# Shaping a minibinder for 8-oxo-dGTP diphosphatase

The target is a bacterial 8-oxo-dGTP diphosphatase, an enzyme that breaks down an oxidized nucleotide. Its binding site combines a charged helix with neighboring strands and loops.

Target sequence: MKENVIIIDPAKSNKSFKACYVGCLVLTAQDKILLQQRPQYFTTYPGYVCEFGGKIEQGEQPIDALGRELKEELGAQVNAEDVVSFGAITEPMSKYSELIYTFFWHDKFATITGCYEGMASYFNNAAQILKLPNITDGLRWLLSQCQSQDLIK

Starting binder, 64 residues: MPDFFTKEYSRPEEVALVRRHYAVHIRKLRRLLRDGGADPEDIRDQIEKIDFFTDMNLEELLAD

A model of the two together, with the target as the first chain:
């Protein structure tokens, strides 16, 4: 069951969004789910555990924004052929004001060089993540999608 | 550096990676400031990320 996210078809929706983002569930070469933890003192989503991603810049396509953000945040070298797309959602935490293009990426060739945004956290399966007190509705939805396609445990 | 990343780097390589990505964070802030219409919350968020990165990587940023 989706946790109050709304699935959006950007080609058909008349709804205006304040900003558009990409969000990606990352699986490492060692089959660990990699997430970031935001410090408690951050103004936005204090203390939350989140997927990697960021704002889509003007003139940028979602897949290109994903590649740029994962390179900046993880040093990753993303091939589009290794990316699974789940479409776009909006969620209650942004009061449905932000559109998020959602993805999964498995770093099969071990291109990640570090975690340069937030504090890295590693998990063996979705259950370990779902018990955390502060995760976004979007992350919960992403985990469900990845499980349904047998991309993660 | 976590053992989960697949390549072990020498200390000089780790320092170089940290410094490179610090520069990435600074360039992101400069892009936000240049755009004129950037949401102040985005600017604040980027500043907070830079502060966090600095705190976590100070030894590497100060390395000789």
């Amino acid at each position: 069951m989706k946790e109050n996210v709304i699935i959006i078809d950007p080609a058909k929706s008349n709804k205006s969004f304040k900003a558009c983002y990409v969000g990606c569930l990352v699986l490492t070469a060692q089959d660990k789910i990699l997430l970031q933890q935001r410090p408690q003192y951050f103004t936005t989503y204090p203390g939350y555990v989140c997927e990697f991603g960021g704002k889509i810049e003007q003139g940028e396509q979602p897949i290109d924004a994903l590649g740029r953000e994962l390179k900046e945040e993880l040093g990753a070298q993303v091939n589009a052929e290794d990316v699974v797309s789940f479409g776009a959602i909006t969620e209650p935490m942004s009061k449905y004001s932000e559109l998020i293009y959602t993805f999964f990426w498995h770093d099969k060739f071990a291109t990640i060089t570090g975690c340069y945004e937030g504090m890295a956290s590693y998990f063996n399966n979705a259950a370990q993540i779902l018990k955390l007190p502060n995760i976004t509705d979007g992350l919960r939805w992403l985990l469900s999608q990845c499980q349904s396609q047998d991309l993660i445990k | 550096m976590p053992d989960f990343f697949t390549k072990e780097y020498s200390r000089p390589e780790e320092v170089a990676l940290v410094r490179r990505h610090y520069a990435v964070h600074i360039r992101k802030l400069r892009r936000l400031l240049r755009d004129g219409g950037a949401d102040p919350e985005d600017i604040r968020d980027q500043i907070e990320k830079i502060d966090f990165f600095t705190d976590m990587n100070l030894e590497e940023l100060l390395a000789d």

All structures and outcomes here come from computational prediction, and none is a measurement. Each variant mutates the running best binder and is compared with it.

## Variant 1

Problem: What does P2L/K49L do to the starting design?

Solution: It ranks far worse, with no reliable placement on the target. Binder Pro2 only grazes the target, but Lys49 in helix 2 lies against target Phe42 and pairs with Glu117. Leucine cannot keep that salt bridge, a plausible cost.

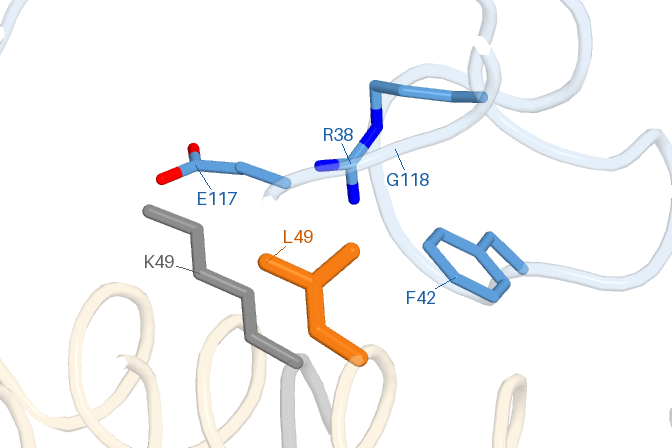
K49L near target Arg38, Phe42 and Glu117, with the old side chain gray, the new one orange and target residues blue. Dashes in these pictures mark polar contacts in a single prediction; some don't hold up in repeat predictions, and the text doesn't count them.

## Variant 2

Problem: How does F5Y/D39E/M56I fare?

Solution: It is strongly disfavored by the calculation, and its pose is uncertain. Binder Phe5 nestles against target Ile112 and Tyr122, where an added hydroxyl may fit poorly. D39E lengthens a side chain paired with target Lys18, while binder Met56 has no stable contact.

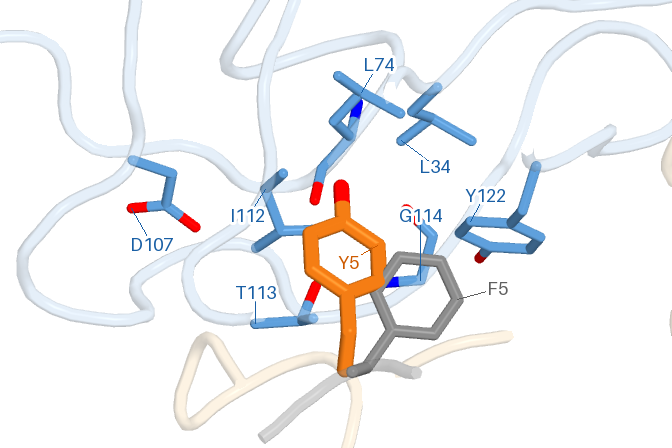
F5Y overlaid on the earlier pose, near target Ile112 and Tyr122.

## Variant 3

Problem: What follows from L17D/R44W?

Solution: It ranks worse and cannot be placed confidently. Binder Leu17 brushes target Thr113 and Tyr116, and binder Arg44 rests on target Thr43. Added charge at the first position or a bulky ring at the second could interfere.

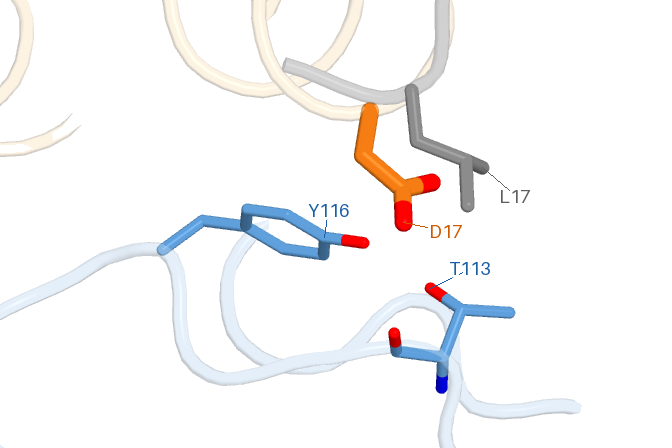
L17D overlaid on the earlier pose, near target Thr113 and Tyr116.

## Variant 4

Problem: How does P2A/F4Q/V24M compare?

Solution: It is expected to enhance affinity and becomes the running best. In binder helix 1, Met24 reaches target Lys71 as well as Glu72, so its length may improve packing. In the binder's opening loop, Gln4 still meets target Tyr122, while Ala2 has no steady partner. No single mutation can be credited.

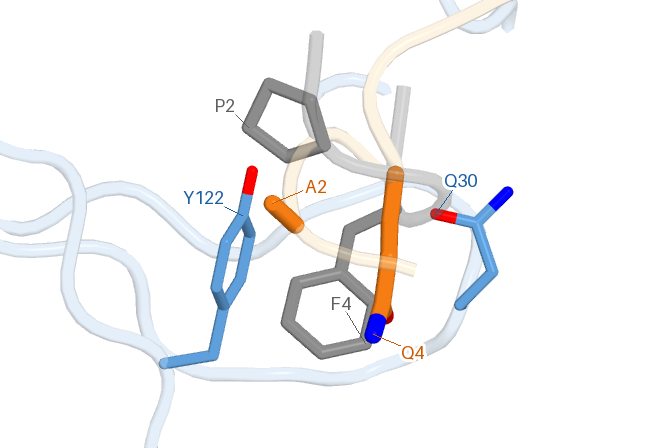
F4Q and P2A with target Gln30 and Tyr122.

## Variant 5

Problem: What is the effect of D3T/T54I?

Solution: The variant is predicted to bind more tightly, and both mutations carry forward. Binder Thr3 sits against target Tyr116, whereas Asp3 only skimmed target Tyr122. Binder Gln4 gains hydrogen bonds to the target backbone at Cys115 and Ala120, though binder Phe5 loses packing. The loop may be better seated, but Ile54, which lacks a lasting target contact, could contribute indirectly.

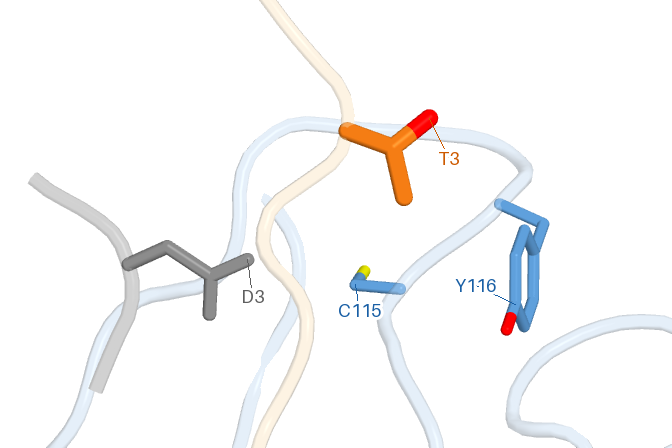
D3T near target Cys115 and Tyr116, with the old binder overlaid on the new pose.

## Variant 6

Problem: Where does H21N/D45Q rank?

Solution: It ranks worse. Binder His21 hydrogen-bonds to the backbone of target Lys71 and touches Glu72 and Tyr116. Asparagine keeps only the Tyr116 contact, perhaps for lack of reach. Binder position 45 retains its hydrogen bond to target Thr44.

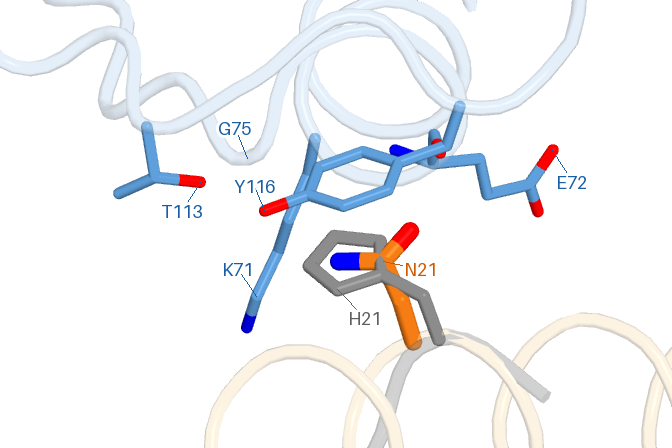
H21N with target Lys71, Glu72 and Tyr116.

## Variant 7

Problem: What happens with F5H/H21Q?

Solution: The pair is predicted to be strongly deleterious, leaving no dependable pose. Binder Phe5 now has only glancing contacts, so replacing the well-engaged His21 seems the likelier cause.

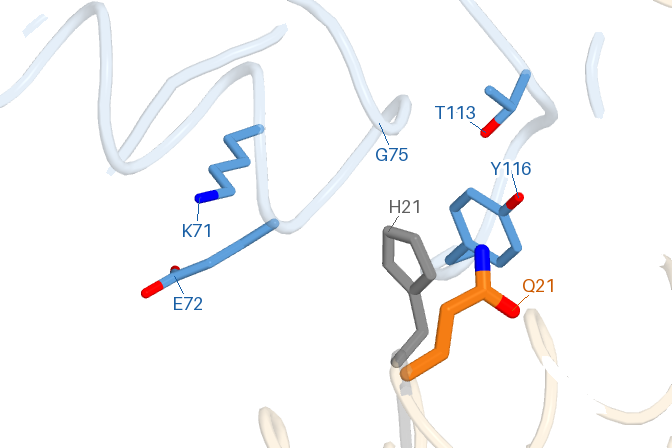
H21Q overlaid on the earlier pose, near target Lys71, Glu72 and Tyr116.

## Variant 8

Problem: How does H21Q/H25K/F53L perform?

Solution: It ranks far worse, and the binder shifts. Its Lys25 gains a salt bridge to target Glu117, but positions 25 and 53 largely release target Tyr116, and Gln21 lacks the bond to target Lys71. The new charge pair apparently cannot compensate.

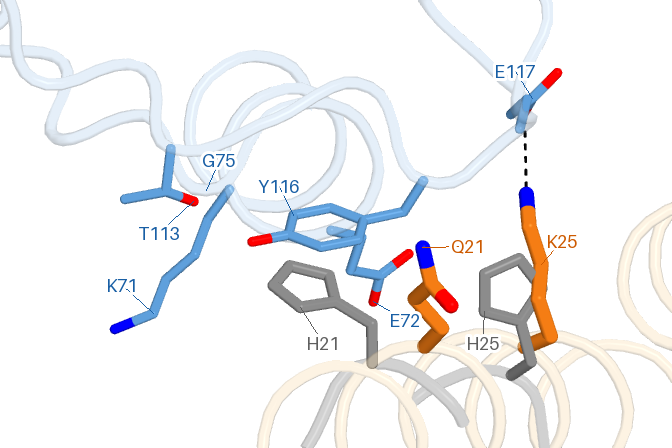
H21Q and H25K with target Lys71, Tyr116 and Glu117.

## Variant 9

Problem: What does T3A/H21F change?

Solution: It is expected to reduce affinity sharply. Binder Phe21 contacts target Gly75 and Tyr116 but cannot hydrogen-bond as histidine does, suggesting that a ring alone is insufficient. Binder Ala3 also loses target Tyr116, and binder Thr6 lets go of target Thr113.

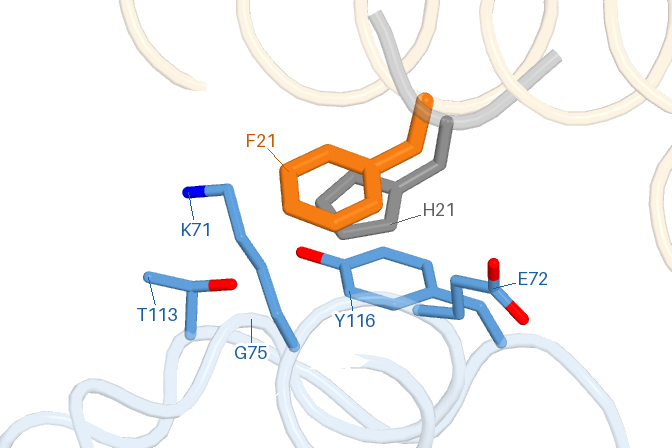
H21F with target Lys71, Gly75 and Tyr116.

## Variant 10

Problem: How does H21Q/H25K/D45Q fare?

Solution: It is heavily disfavored by the calculation. The replaced residues engage target Lys71, Glu72, Tyr116 and Thr44, but the new complex is too uncertain to show which contacts survive.

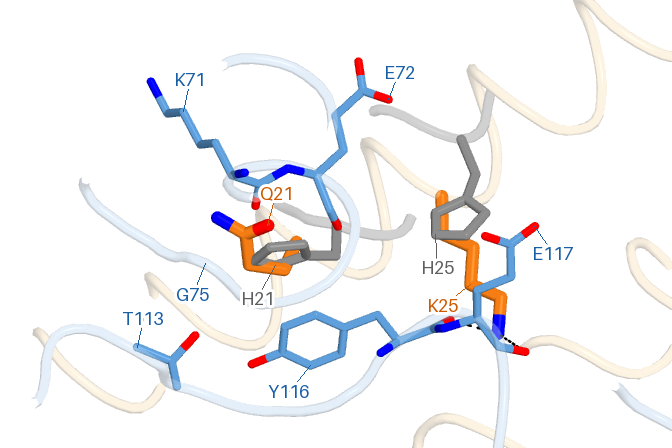
H21Q and H25K beside target Glu72, Tyr116 and Glu117.

## Variant 11

Problem: What about H21Q/H25K alone?

Solution: It ranks far worse, with no trustworthy pose. Replacing the two binder histidines that touch target Tyr116 is therefore enough for a large predicted loss, without F53L or D45Q.

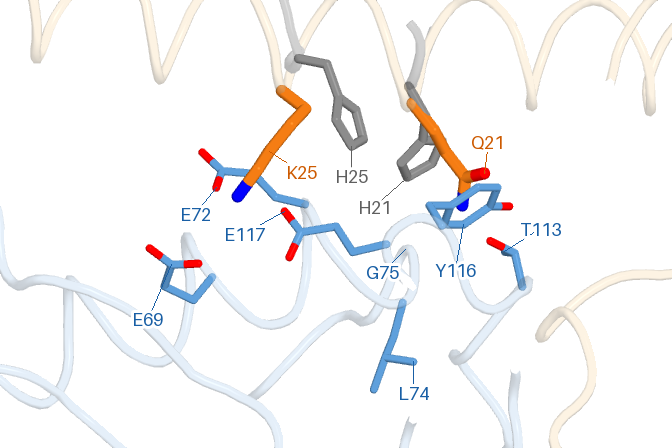
H21Q and H25K overlaid on the earlier pose, near target Glu72, Tyr116 and Glu117.

## Variant 12

Problem: What follows from H21R/F52H?

Solution: The variant is predicted to bind much more weakly, and its placement is unresolved. Binder Phe52 fits among target Pro39, Tyr41, Phe42 and Glu117 through Met119. Polar histidine probably suits this largely nonpolar patch less well, while arginine may be too long for binder position 21.

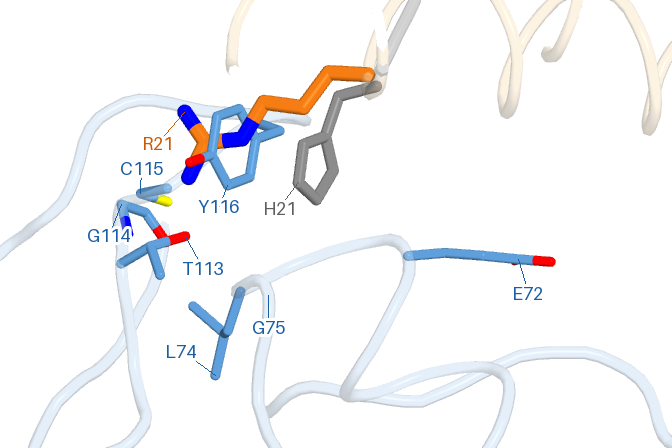
H21R overlaid on the earlier pose, near target Glu72, Gly75 and Tyr116.

## Variant 13

Problem: How does M24E/K49G compare?

Solution: It is predicted to be highly deleterious, and no clear pose emerges. M24E puts a negative charge beside target Glu72, which may repel it. K49G removes the side chain that meets target Phe42 and Glu117, and glycine may also loosen the helix.

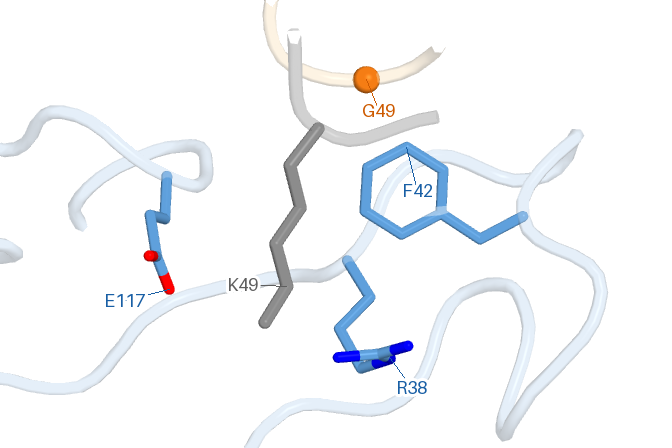
K49G overlaid on the earlier pose, near target Arg38, Phe42 and Glu117.

## Variant 14

Problem: Where does T6K/H21Q/F53L rank?

Solution: It ranks far worse. Binder Thr6 hydrogen-bonds to the target backbone at Ile112 and Thr113, whereas lysine finds no stable partner. Binder Gln21 loses target Lys71 and Glu72. Binder Leu53 still contacts target Tyr116, making the other two mutations likelier causes.

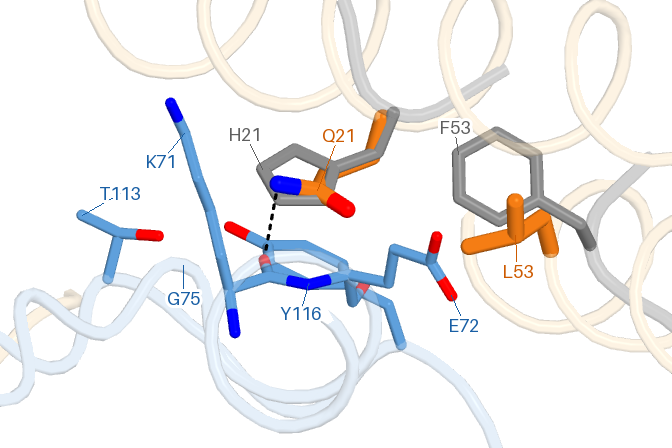
H21Q and F53L with target Lys71, Glu72 and Tyr116.

## Variant 15

Problem: What is the effect of L17V/M24G/R31K?

Solution: It is expected to reduce affinity greatly. Binder Lys31 keeps the salt bridge to target Glu57 but not the one to Glu72. M24G removes packing against target Lys71 and Glu72, and L17V withdraws from target Thr113. Each loss may contribute.

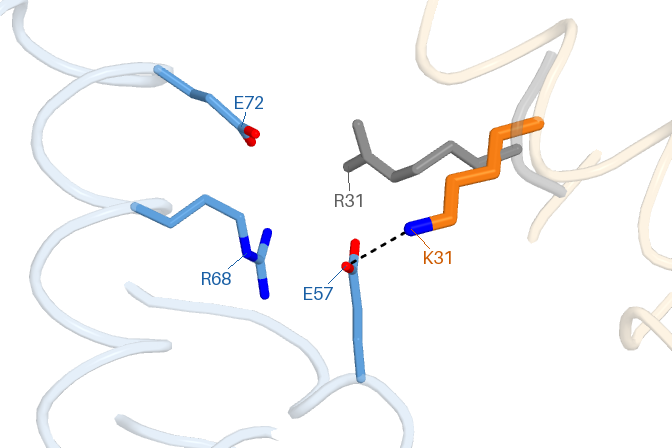
R31K with target Glu57, Arg68 and Glu72.

## Variant 16

Problem: What happens with K7R/Y9Q/M24F?

Solution: It is predicted to be roughly neutral, so the running best stays. Binder Arg7 bonds to the backbone of target Thr111 as well as Ala110, while binder position 9 remains peripheral. Binder Phe24 touches only target Glu72, and binder His21 moves its hydrogen bond to that residue's backbone. Gains and losses may cancel.

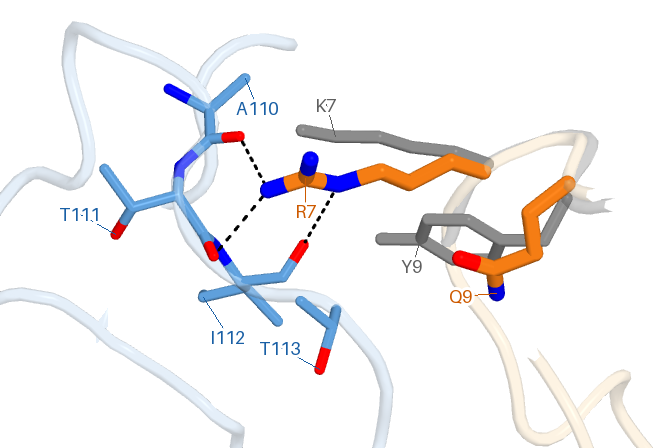
K7R and Y9Q with target Ala110, Thr111, Ile112 and Thr113.

## The resulting design

Variant 5 is the overall best. It carries P2A/D3T/F4Q/V24M/T54I, ranks far better than the start and has a confidently predicted interface.

Final sequence: MATQFTKEYSRPEEVALVRRHYAMHIRKLRRLLRDGGADPEDIRDQIEKIDFFIDMNLEELLAD

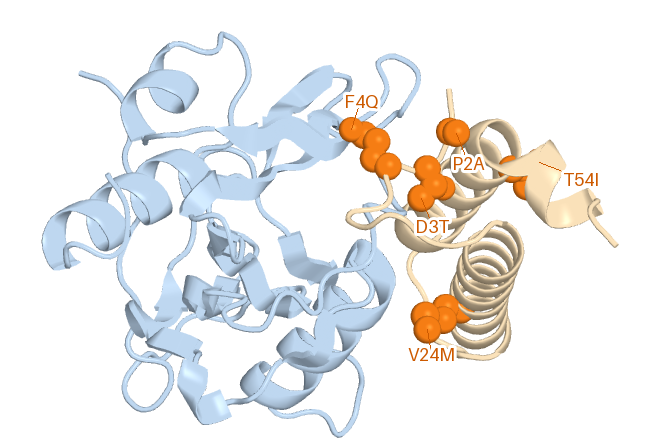
The whole final complex, with the target pale blue, the binder pale orange and side chains that differ from the start as orange spheres.

## What this target wants

Because mutations come in groups, preferences at single positions are inferences.

In the binder's opening loop, the predictions favor neutral polar residues: Thr3 beside target Tyr116, and Gln4 and Thr6 bonding to the target backbone.

In helix 1, they favor His21, which combines ring packing with a hydrogen bond to the target backbone, and a large nonpolar side chain such as methionine or phenylalanine at position 24. Binder Lys28 and Arg31 supply positive charge for target Glu57, Glu69 and Glu72.

In helix 2, the favored designs keep Phe52 in the patch around target Phe42, Lys49 paired with target Glu117 and Glu48 bonded to target Thr43. The rings of binder Phe53 and His25 lie against target Tyr116.

The predictions argue against replacing binder His21, removing the charge at 49, making 52 polar, or putting glycine or an acid at 24.